Nanobody designs against a Malikia spinosa PD(D/E)XK endonuclease domain-containing protein

The target was the PD(D/E)XK endonuclease domain-containing protein from Malikia spinosa.

Target sequence: MMADTVSAIRESSMIKSGALGELAAMKHFLSLGYEAYTAVTDSSTYDIILAKDGQLLRVEVKTTAARSRNNKGWVVHLKRVRPNKTQNKIHPFDSSRIDLLAVYITPLDRVVIFEARNLQQRSTLSILDGQLATLS

Starting nanobody, numbered straight along the chain rather than by an antibody scheme: EVQLVESGGGLVQPGGSLRLSCTASGMNIGLYTVGWYRQAPGNQRELAATISPNGSTTYADSVKGRFTISRDKNTVYLQMNSLKPEDTAVYYCHLTGPVIYGGRSEYWGQGTQVTVSS

Predicted structure:
């Protein structure tokens, strides 16, 4: 299927990068034998819904090109910091709303999958080069 | 928080059959390559069979034609037929795959004993 999502992306590199991540994640899950669905609208609650063997899975997609400070892996930022009028507040990643986090590492053109329940309260996620080597 | 639970081991006569099961709590097992490994006393742990997320299977030569690995929903099975005394071992369920779970790339079960003797 030649979904023209790339040509519909705004000139912003963030929007283009996000759409590329969703396409890469969908390709990945299709190769694992899942049916994959995306919302028609831009404001869906989930990036991808997967179906297989009577099970539905809710997926959030993140993209990254950022190296870690020690240059030994990739970093994904999971939560948004919201300034509070009287104090700084950090809203942790709420992993209960999704089943899977798919991370597209743009320079590698590679998707890595995490089960969201084990990412509770994280602000960042690191994917080490050594971990990537063992996943192939 | 990931726990792999093996079951179905036991004592069986030569020529008999057993069916091992592996279930995982806290993860979707279908996203992993699942393997059954075995370790006889005094030996290194060795691979017997695998099943990938897409359903592809592999078998060690010593078990081909006698063992069948399969997956149904969140359970992986090892059907062991025509069992021999040489199959006596602790059998371990093992998960690896593209999913990094808690920062780890593989998980092991506690093992289930299979004993083949008359």
């Amino acid at each position: 299927m030649m979904a023209d999502t790339v040509s519909a992306i705004r000139e912003s590199s963030m929007i283009k990068s996000g759409a590329l991540g969703e396409l890469a994640a969908m390709k990945h899950f299709l190769s694992l034998g899942y049916e994959a669905y995306t919302a028609v609208t831009d404001s869906s609650t989930y990036d991808i819904i997967l179906a297989k063997d009577g099970q539905l899975l809710r997926v959030e997609v993140k993209t990254t090109a950022a190296r870690s400070r020690n240059n030994k892996g990739w970093v994904v930022h999971l939560k948004r910091v919201r300034p509070n009028k009287t104090q700084n507040k950090i809203h942790p990643f709420d992993s209960s709303r999704i089943d899977l986090l798919a991370v597209y590492i743009t320079p590698l053109d590679r998707v890595v999958i995490f089960e969201a329940r084990n990412l509770q309260q994280r602000s960042t996620l690191s994917i080490l080069d050594g971990q990537l080597a063992t996943l192939s | 928080e990931v726990q792999l639970v093996e079951s179905g081991g036991g004592l069986v006569q030569p020529g008999g059959s057993l069916r091992l099961s592996c279930t995982a709590s806290g993860m979707n097992i279908g996203l992993y390559t699942v393997g059954w490994y075995r370790q006889a006393p005094g030996n290194q742990r060795e691979l017997a069979a695998t099943i990938s997320p897409n359903g592809s299977t592999t078998y060690a030569d010593s078990v081909k034609g006698r063992f069948t690995i399969s997956r149904d929903k969140n359970t992986v099975y090892l059907q062991m037929n025509s069992l021999k005394p040489e199959d006596t071992a602790v059998y371990y369920c093992h998960l690896t795959g593209p999913v990094i779970y808690g920062g780890r790339s593989e998980y092991w079960g506690q093992g289930t004993q299979v004993t083949v003797s008359s």

Every structure here, and every gain, loss or tie in binding, was estimated by computation rather than measured.

1. The first design carried Pro53→Ser + Tyr101→Phe, and the predicted call was reduced binding relative to the starting nanobody. The swaps replaced a rigid proline in CDR2 and removed a hydroxyl in CDR3. Neither molecule could be placed reliably on the target, so there were no trustworthy contacts to explain the drop. The start remained the running best.

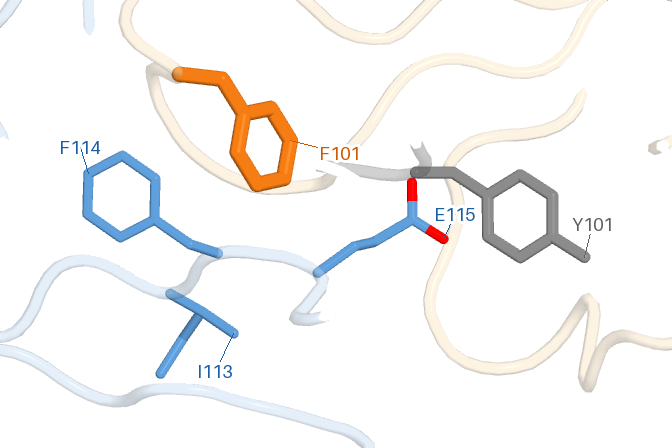
Tyr101→Phe near target Ile113, Phe114 and Glu115, with the old binder laid onto the new pose, the old side chain gray, the new one orange and target residues blue. Here and below, any dashes link polar atoms that lie close in one sampled model; the description keeps to bonds found in a majority of the models.

2. For Val34→Ile, the model returned essentially unaltered binding. This CDR1 swap added a methylene to a branched hydrophobic side chain. The placement on the target was as uncertain as before, and the swap was not kept.

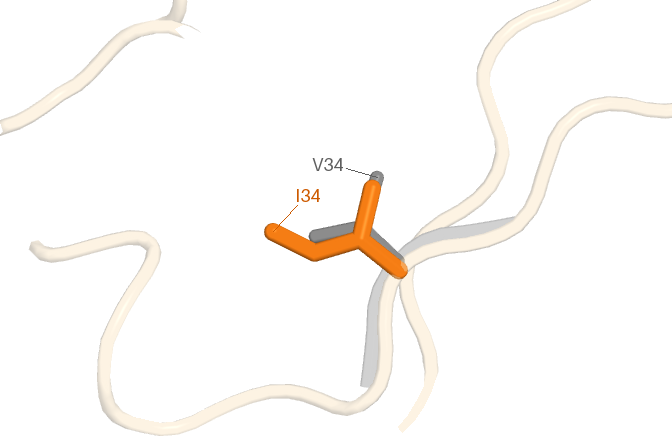
Val34→Ile, with the old binder laid onto the new pose and no target residue near enough to draw.

3. With Leu31→Ile, the predicted complex weakened. Isoleucine has the same volume as leucine but branches closer to the backbone, which can matter in a loop such as CDR1. Without a dependable pose, though, the cause could not be traced, and Leu31 stayed.

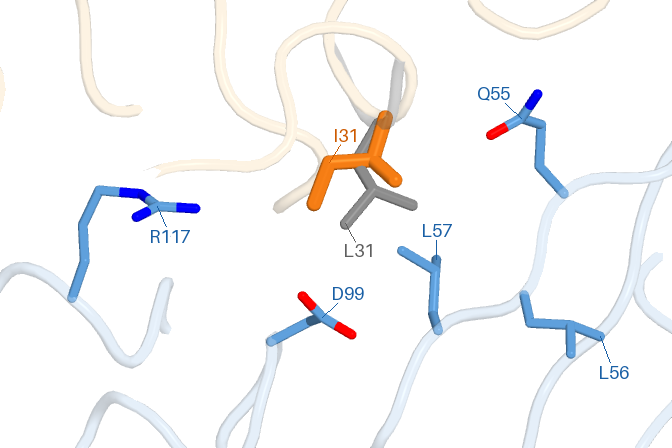
Leu31→Ile near target Gln55, Leu56, Leu57, Asp99 and Arg117, with the old binder laid onto the new pose.

4. Given Asn28→Phe + Pro98→Asp, the nanobody was predicted to bind far more strongly, and it now had a credible pose. In CDR1, Phe28 lay against target Leu57, Asp99, Leu100 and Glu115, and its backbone hydrogen-bonded to Glu115. The two leucines, both on strands, offered the sort of nonpolar surface that suits an aromatic ring. In CDR3, Asp98 only grazed target His28, Arg110, Val111, Ile113, Leu135 and Ser136. The ring looked the likelier contributor, but removing proline also freed a backbone NH and loosened the loop, so the credit could not be divided. Both swaps went into the new running best.

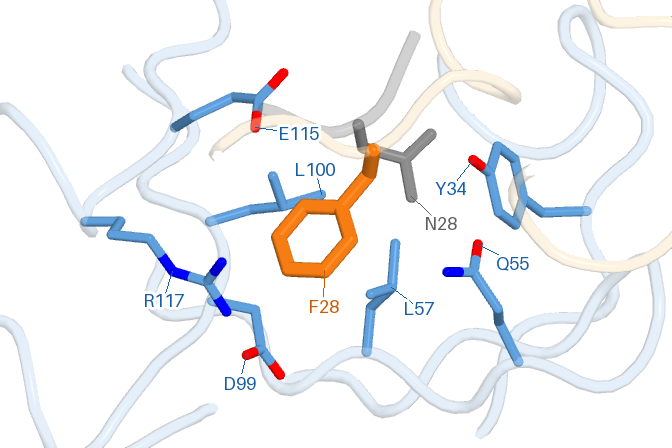
Asn28→Phe with target Tyr34, Gln55, Leu57, Asp99, Leu100, Glu115 and Arg117.

5. After Asn54→Asp + Ser56→Lys, predicted binding was on par with that of the running best. Asn54 in CDR2 had rested on target Leu32 and shared a main-chain hydrogen bond with it, whereas Asp54 merely brushed Ser31, Leu32 and Gly33. Binder position 56 made no lasting contact as either serine or lysine. Elsewhere, binder Asp98 gained a hydrogen bond to the backbone of target Ser136, which may have offset the looser CDR2 contact. Neither swap was carried forward.

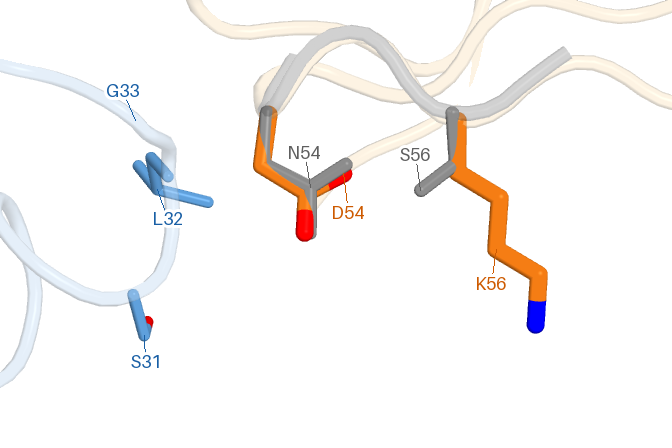
Asn54→Asp + Ser56→Lys beside target Ser31, Leu32 and Gly33.

6. Next came Phe28→Arg, for which the prediction was reduced binding. Arginine formed salt bridges with target Asp99 and Glu115, kept the backbone bond to Glu115, and still lay against Leu57 and Asp99. However, it gave up the ring's packing with Leu100 and Glu115. The hydrogen bond from the binder's Gly30 backbone to target Lys52 also disappeared, as did the salt bridge between framework Arg71 and target Asp53. Exposed charge pairs have to compete with water, and these apparently did not repay the lost packing and polar links. Phe28 was retained.

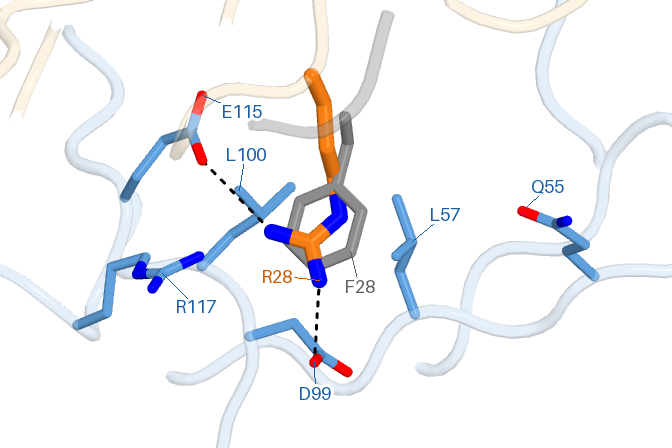
Phe28→Arg among target Gln55, Leu57, Asp99, Leu100, Glu115 and Arg117.

7. The model's result for Phe28→Asn + Gly30→Asp was impaired binding. Back as asparagine, binder residue 28 only skimmed target Gln55, Leu57 and Glu115, without the ring's packing or the backbone bond. Asp30 sat loosely by target Tyr34 and Lys52 and lost the hydrogen bond that the glycine backbone had made to that lysine, gaining no salt bridge in return. The link from binder Arg71 to target Asp53 went too. Either swap could have been responsible, and both were dropped.

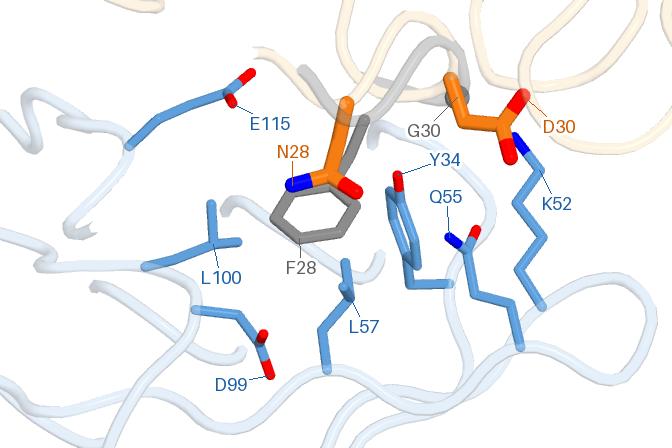
Phe28→Asn + Gly30→Asp with target Tyr34, Lys52, Gln55, Leu57, Asp99, Leu100 and Glu115.

8. Owing to Gly30→Gln alone, the modelled complex weakened. The glutamine found a hydrogen bond to target Gln55, but the backbone bond to Lys52 was lost. Binder Leu31 also came away from target Glu115, and binder Arg71 from target Asp53. Glycine fits tight spaces and backbone angles that other residues find awkward, so a side chain here probably shifted how CDR1 sat, a reading consistent with the earlier aspartate. Gly30 stayed.

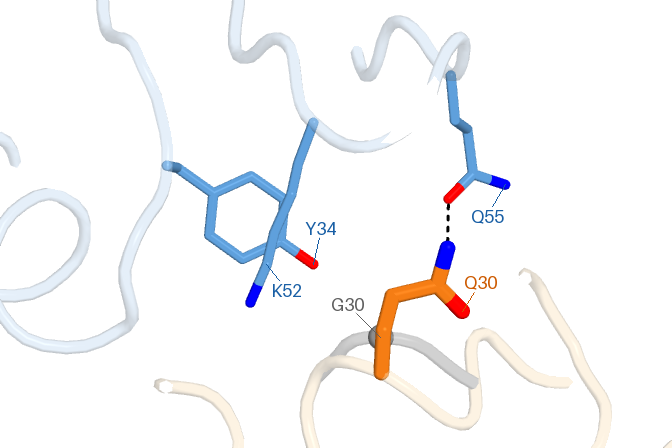
Gly30→Gln near target Tyr34, Lys52 and Gln55.

9. Edited by Gly30→Gln + Asn54→Asp, the nanobody was expected to bind less strongly than the running best. Gln30 again traded the bond to target Lys52 for one to Gln55, and the same contacts of binder Leu31 and Arg71 were lost. Asp54 again gave up the main-chain bond to target Leu32, retaining only slight contact with Ser31 and Leu32. The glutamine had been enough to lower the prediction by itself, and the aspartate did not rescue it. The pair was discarded.

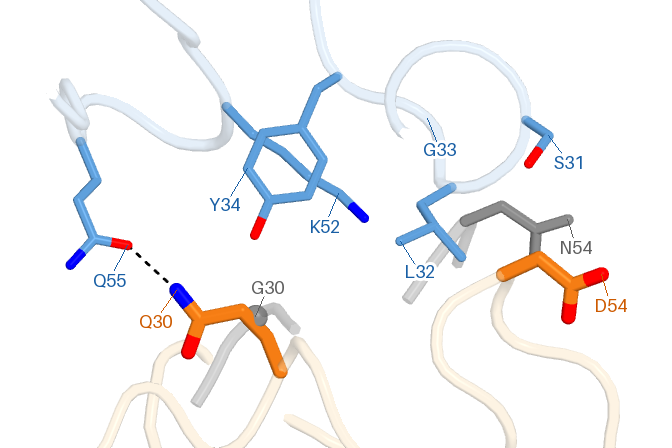
Gly30→Gln + Asn54→Asp with target Ser31, Leu32, Gly33, Tyr34, Lys52 and Gln55.

10. Following Asp98→Gly + Tyr101→Asp, computed binding was worse than that of the running best. Gly98 kept only a faint touch on target Ile113 and Leu135. Tyr101 had leaned on target Glu115 and Asn118, while Asp101 stayed against Glu115, formed a salt bridge with Arg117 and hydrogen-bonded to Asn118. Binder Val99 and Ile100 also engaged target Glu115, the latter through a main-chain bond. Against these CDR3 gains, binder Gly30, Leu31 and Arg71 lost their links to target Lys52, Glu115 and Asp53, respectively. One loop seems to have gained at the expense of the rest of the interface, though which swap caused this was unclear. Neither was kept.

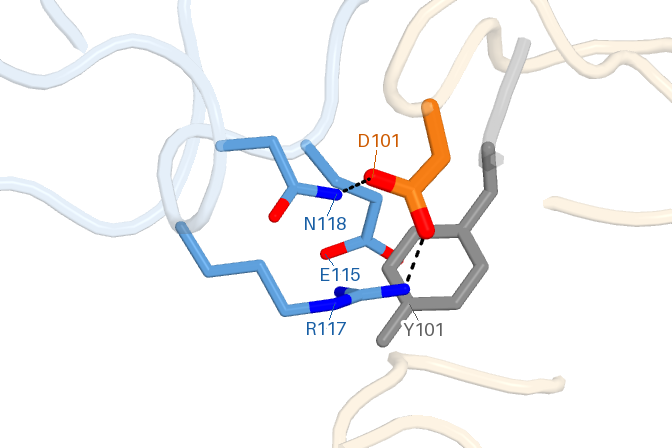
Tyr101→Asp beside target Glu115, Arg117 and Asn118.

11. For Tyr101→Leu, the predicted call was no real effect on binding. Leucine lay against target Glu115 and Asn118 just as tyrosine had, suggesting that neither the ring nor its hydroxyl was essential. Binder Asp98 gained a hydrogen bond to the backbone of target Ser136, and binder Ile100 a main-chain bond with target Glu115, but these brought no net benefit. The running best was unchanged.

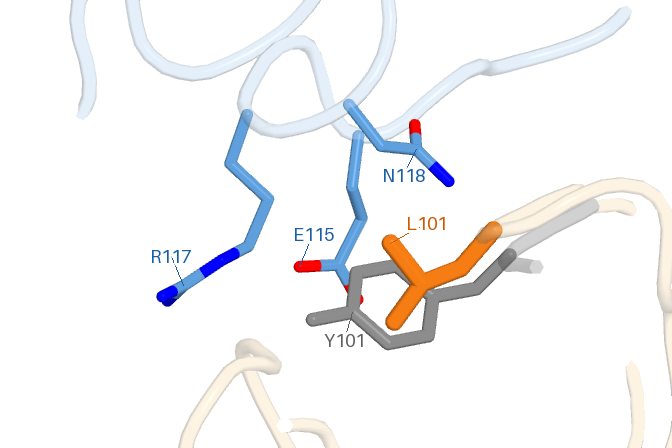
Tyr101→Leu beside target Glu115, Arg117 and Asn118.

12. With Phe28→Gly + Tyr101→His, the model gave severely impaired binding. Gly28 held no stable contact, abandoning the patch around target Leu57 and Leu100. His101 stayed against target Glu115 and hydrogen-bonded to both it and Arg117, but no longer lay against Asn118. Binder Leu31 moved from target Glu115 to Phe29, and the salt bridge from binder Arg71 to target Asp53 broke. Losing the phenylalanine was the more plausible cause, although histidine was never tested alone. Both swaps were rejected.

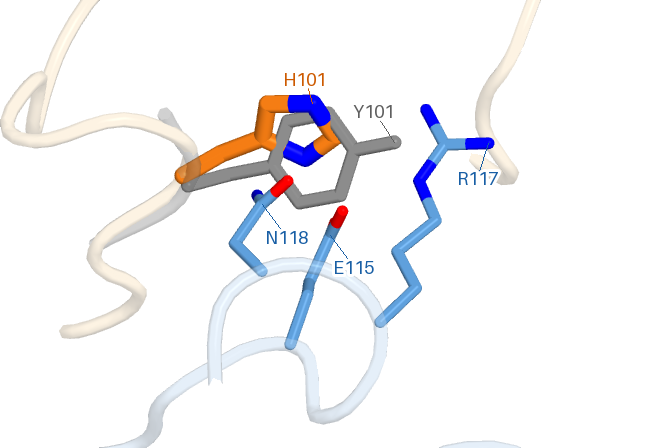
Tyr101→His beside target Glu115, Arg117 and Asn118.

13. As a result of Ser105→Arg, the predicted complex weakened sharply. This CDR3 serine had nestled against target Leu135, near the end of the chain. Arginine instead lay along Thr134 and hydrogen-bonded to its backbone. Over in CDR1, Gly30 lost its bond to target Lys52 and Leu31 its contact with target Glu115. Those distant losses suggested that accommodating the long, charged side chain had shifted the whole nanobody. Ser105 was retained.

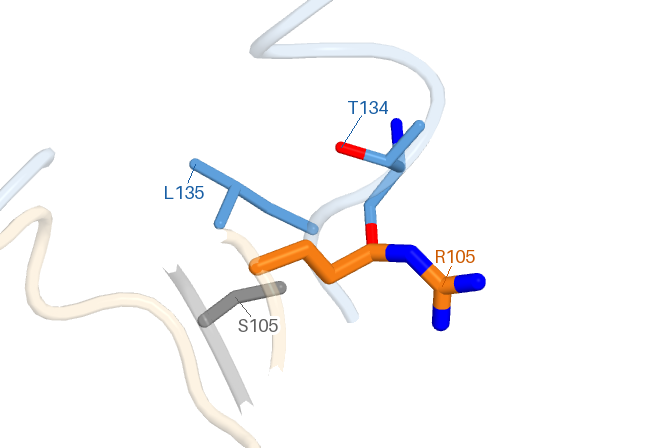
Ser105→Arg next to target Thr134 and Leu135.

14. Carrying Phe28→Ile + Gly102→Asn, the nanobody was predicted to bind about as strongly as the running best. Ile28 preserved the packing with target Leu57 and Glu115 and the backbone bond to Glu115, though it fell short of Asp99 and Leu100. Binder residue 102 only brushed target Asn118, as either glycine or asparagine. Unless the asparagine was masking a loss, a sizeable aliphatic side chain could stand in for the ring at position 28. With nothing gained, neither swap was adopted.

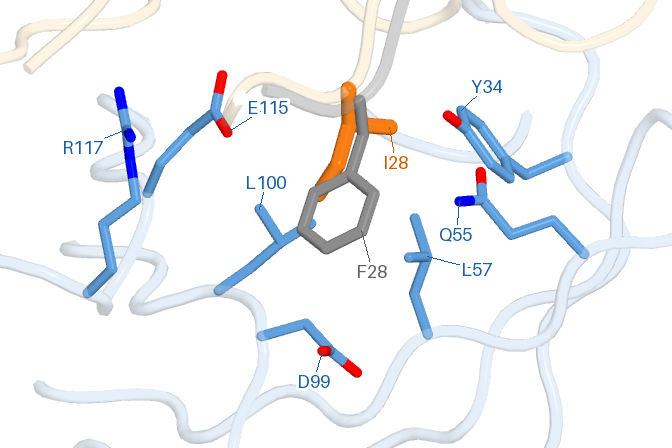
Phe28→Ile with target Tyr34, Gln55, Leu57, Asp99, Leu100, Glu115 and Arg117.

15. After Thr96→Ile + Asp98→Asn in CDR3, predicted binding was better than that of the running best. Thr96 had made no lasting contact, and Ile96 just reached target Ser136. The change at 98 was more extensive. Where aspartate had hovered, asparagine settled against target His28 and hydrogen-bonded to it, bonded to the backbone of Val111, and paired its main chain with Ile113. Binder Ile100 added a main-chain bond with target Glu115, so CDR3 ran alongside the target strand much as in a β-sheet. An amide can donate a hydrogen bond to a backbone carbonyl, which a carboxylate cannot, and this may explain the closer fit. The swaps were not tested separately, and both entered the new running best.

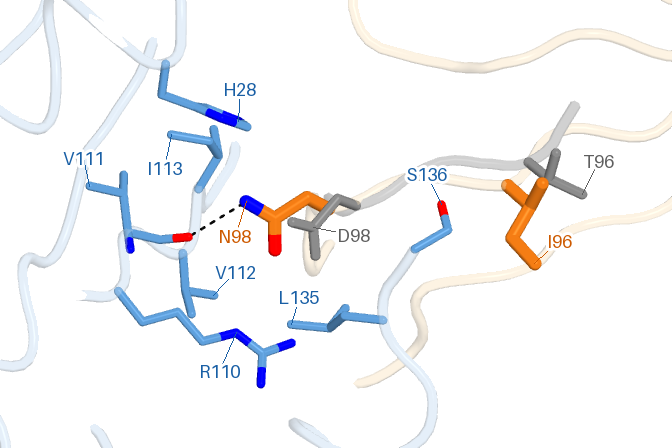
Thr96→Ile + Asp98→Asn with target His28, Arg110, Val111, Val112, Ile113, Leu135 and Ser136.

16. The prediction for Pro53→Ile was greatly reduced binding. Local contacts did not explain it, since isoleucine, like proline, rested on target Leu32 and bonded through its backbone to Lys52. The losses lay elsewhere, as binder Gly30 parted from target Lys52, Arg71 from target Asp53, and Asn98 lost its hydrogen bond to target His28. Proline's compact, rigid ring may have held CDR2 in a shape that let the other contacts form together. Pro53 stayed.

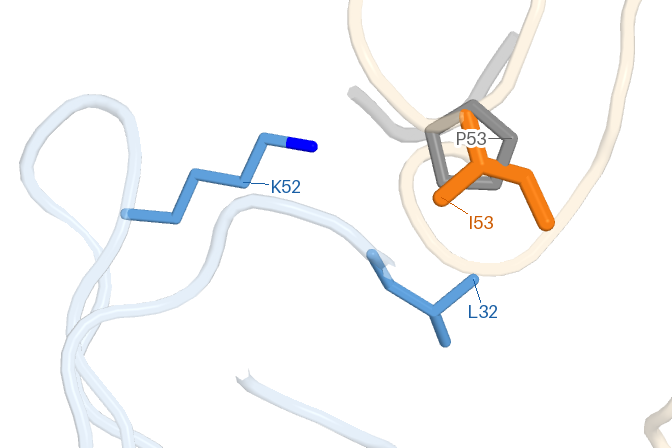
Pro53→Ile against target Leu32 and Lys52.

17. For Tyr101→Asn, the model returned improved binding. Asparagine remained against target Glu115 and replaced tyrosine's simple contact with Asn118 by a hydrogen bond. A small neutral amide plausibly suited this polar spot, supplying a bond that leucine could not without placing a negative charge beside Glu115, as aspartate had. Those comparisons were imperfect, because both came from an earlier background and aspartate had arrived with another swap. Asn101 was carried forward.

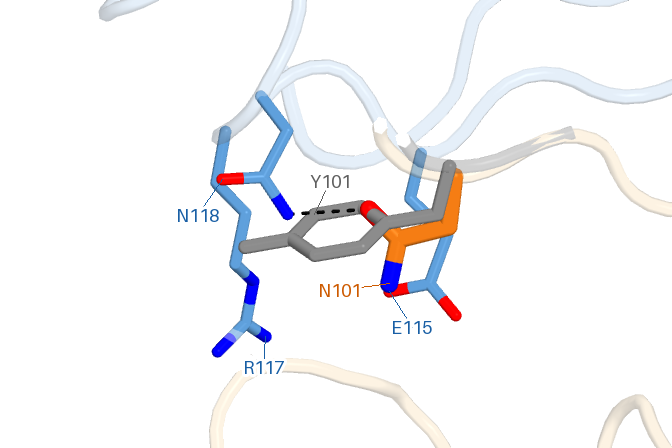
Tyr101→Asn beside target Glu115, Arg117 and Asn118.

That last design was the best overall. It differed from the start by Asn28→Phe + Thr96→Ile + Pro98→Asn + Tyr101→Asn, was predicted to bind far better, and had a confidently modelled interface.

Final sequence: EVQLVESGGGLVQPGGSLRLSCTASGMFIGLYTVGWYRQAPGNQRELAATISPNGSTTYADSVKGRFTISRDKNTVYLQMNSLKPEDTAVYYCHLIGNVINGGRSEYWGQGTQVTVSS

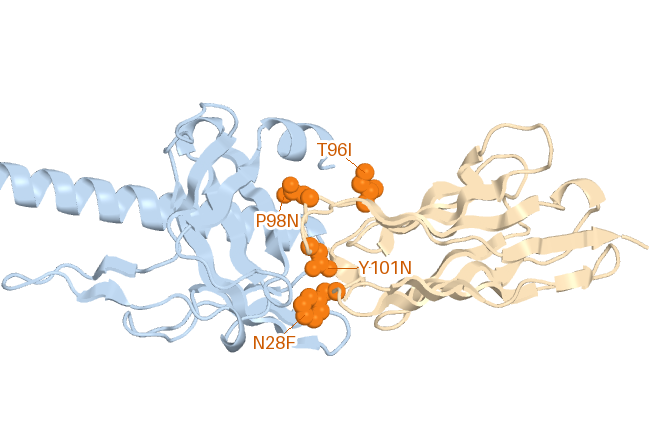
The whole final complex, with the target pale blue, the binder pale orange and the side chains that differ from the start as orange spheres.

Taken together, the predictions favored a binder that covered the target's Leu57 and Leu100 patch and paired with its strand from Val111 to Glu115. In CDR1, that meant a sizeable hydrophobic side chain at 28, with phenylalanine the best supported and isoleucine apparently tolerated. Gly30 bonded through its backbone to target Lys52, Leu31 lay against target Tyr34, Leu100 and Glu115, and Tyr32 hydrogen-bonded to Glu115.

In CDR3, the models favored neutral amides at 98 and 101, facing target His28 and Asn118 respectively, with nonpolar residues between them. Val99 lay against target Ile113 and Glu115. Ile100 covered target Val112, Phe114, Gln131 and Leu135 while its main chain paired with the strand, although neither of these two positions was varied. Ile96 rested on target Ser136, and the small Ser105 hydrogen-bonded to target Thr134. Outside these loops, binder Pro53 and Asn54 held on to target Leu32, and Arg71 paired with target Asp53 despite the like charge of nearby Lys52.

The predictions argued against a small or charged residue at binder position 28, a side chain at 30, replacing the proline at 53, and a long, charged residue at 105. A new local salt bridge or hydrogen bond was not favored when it came at the cost of the binder's hold on target Lys52, Asp53 or Glu115.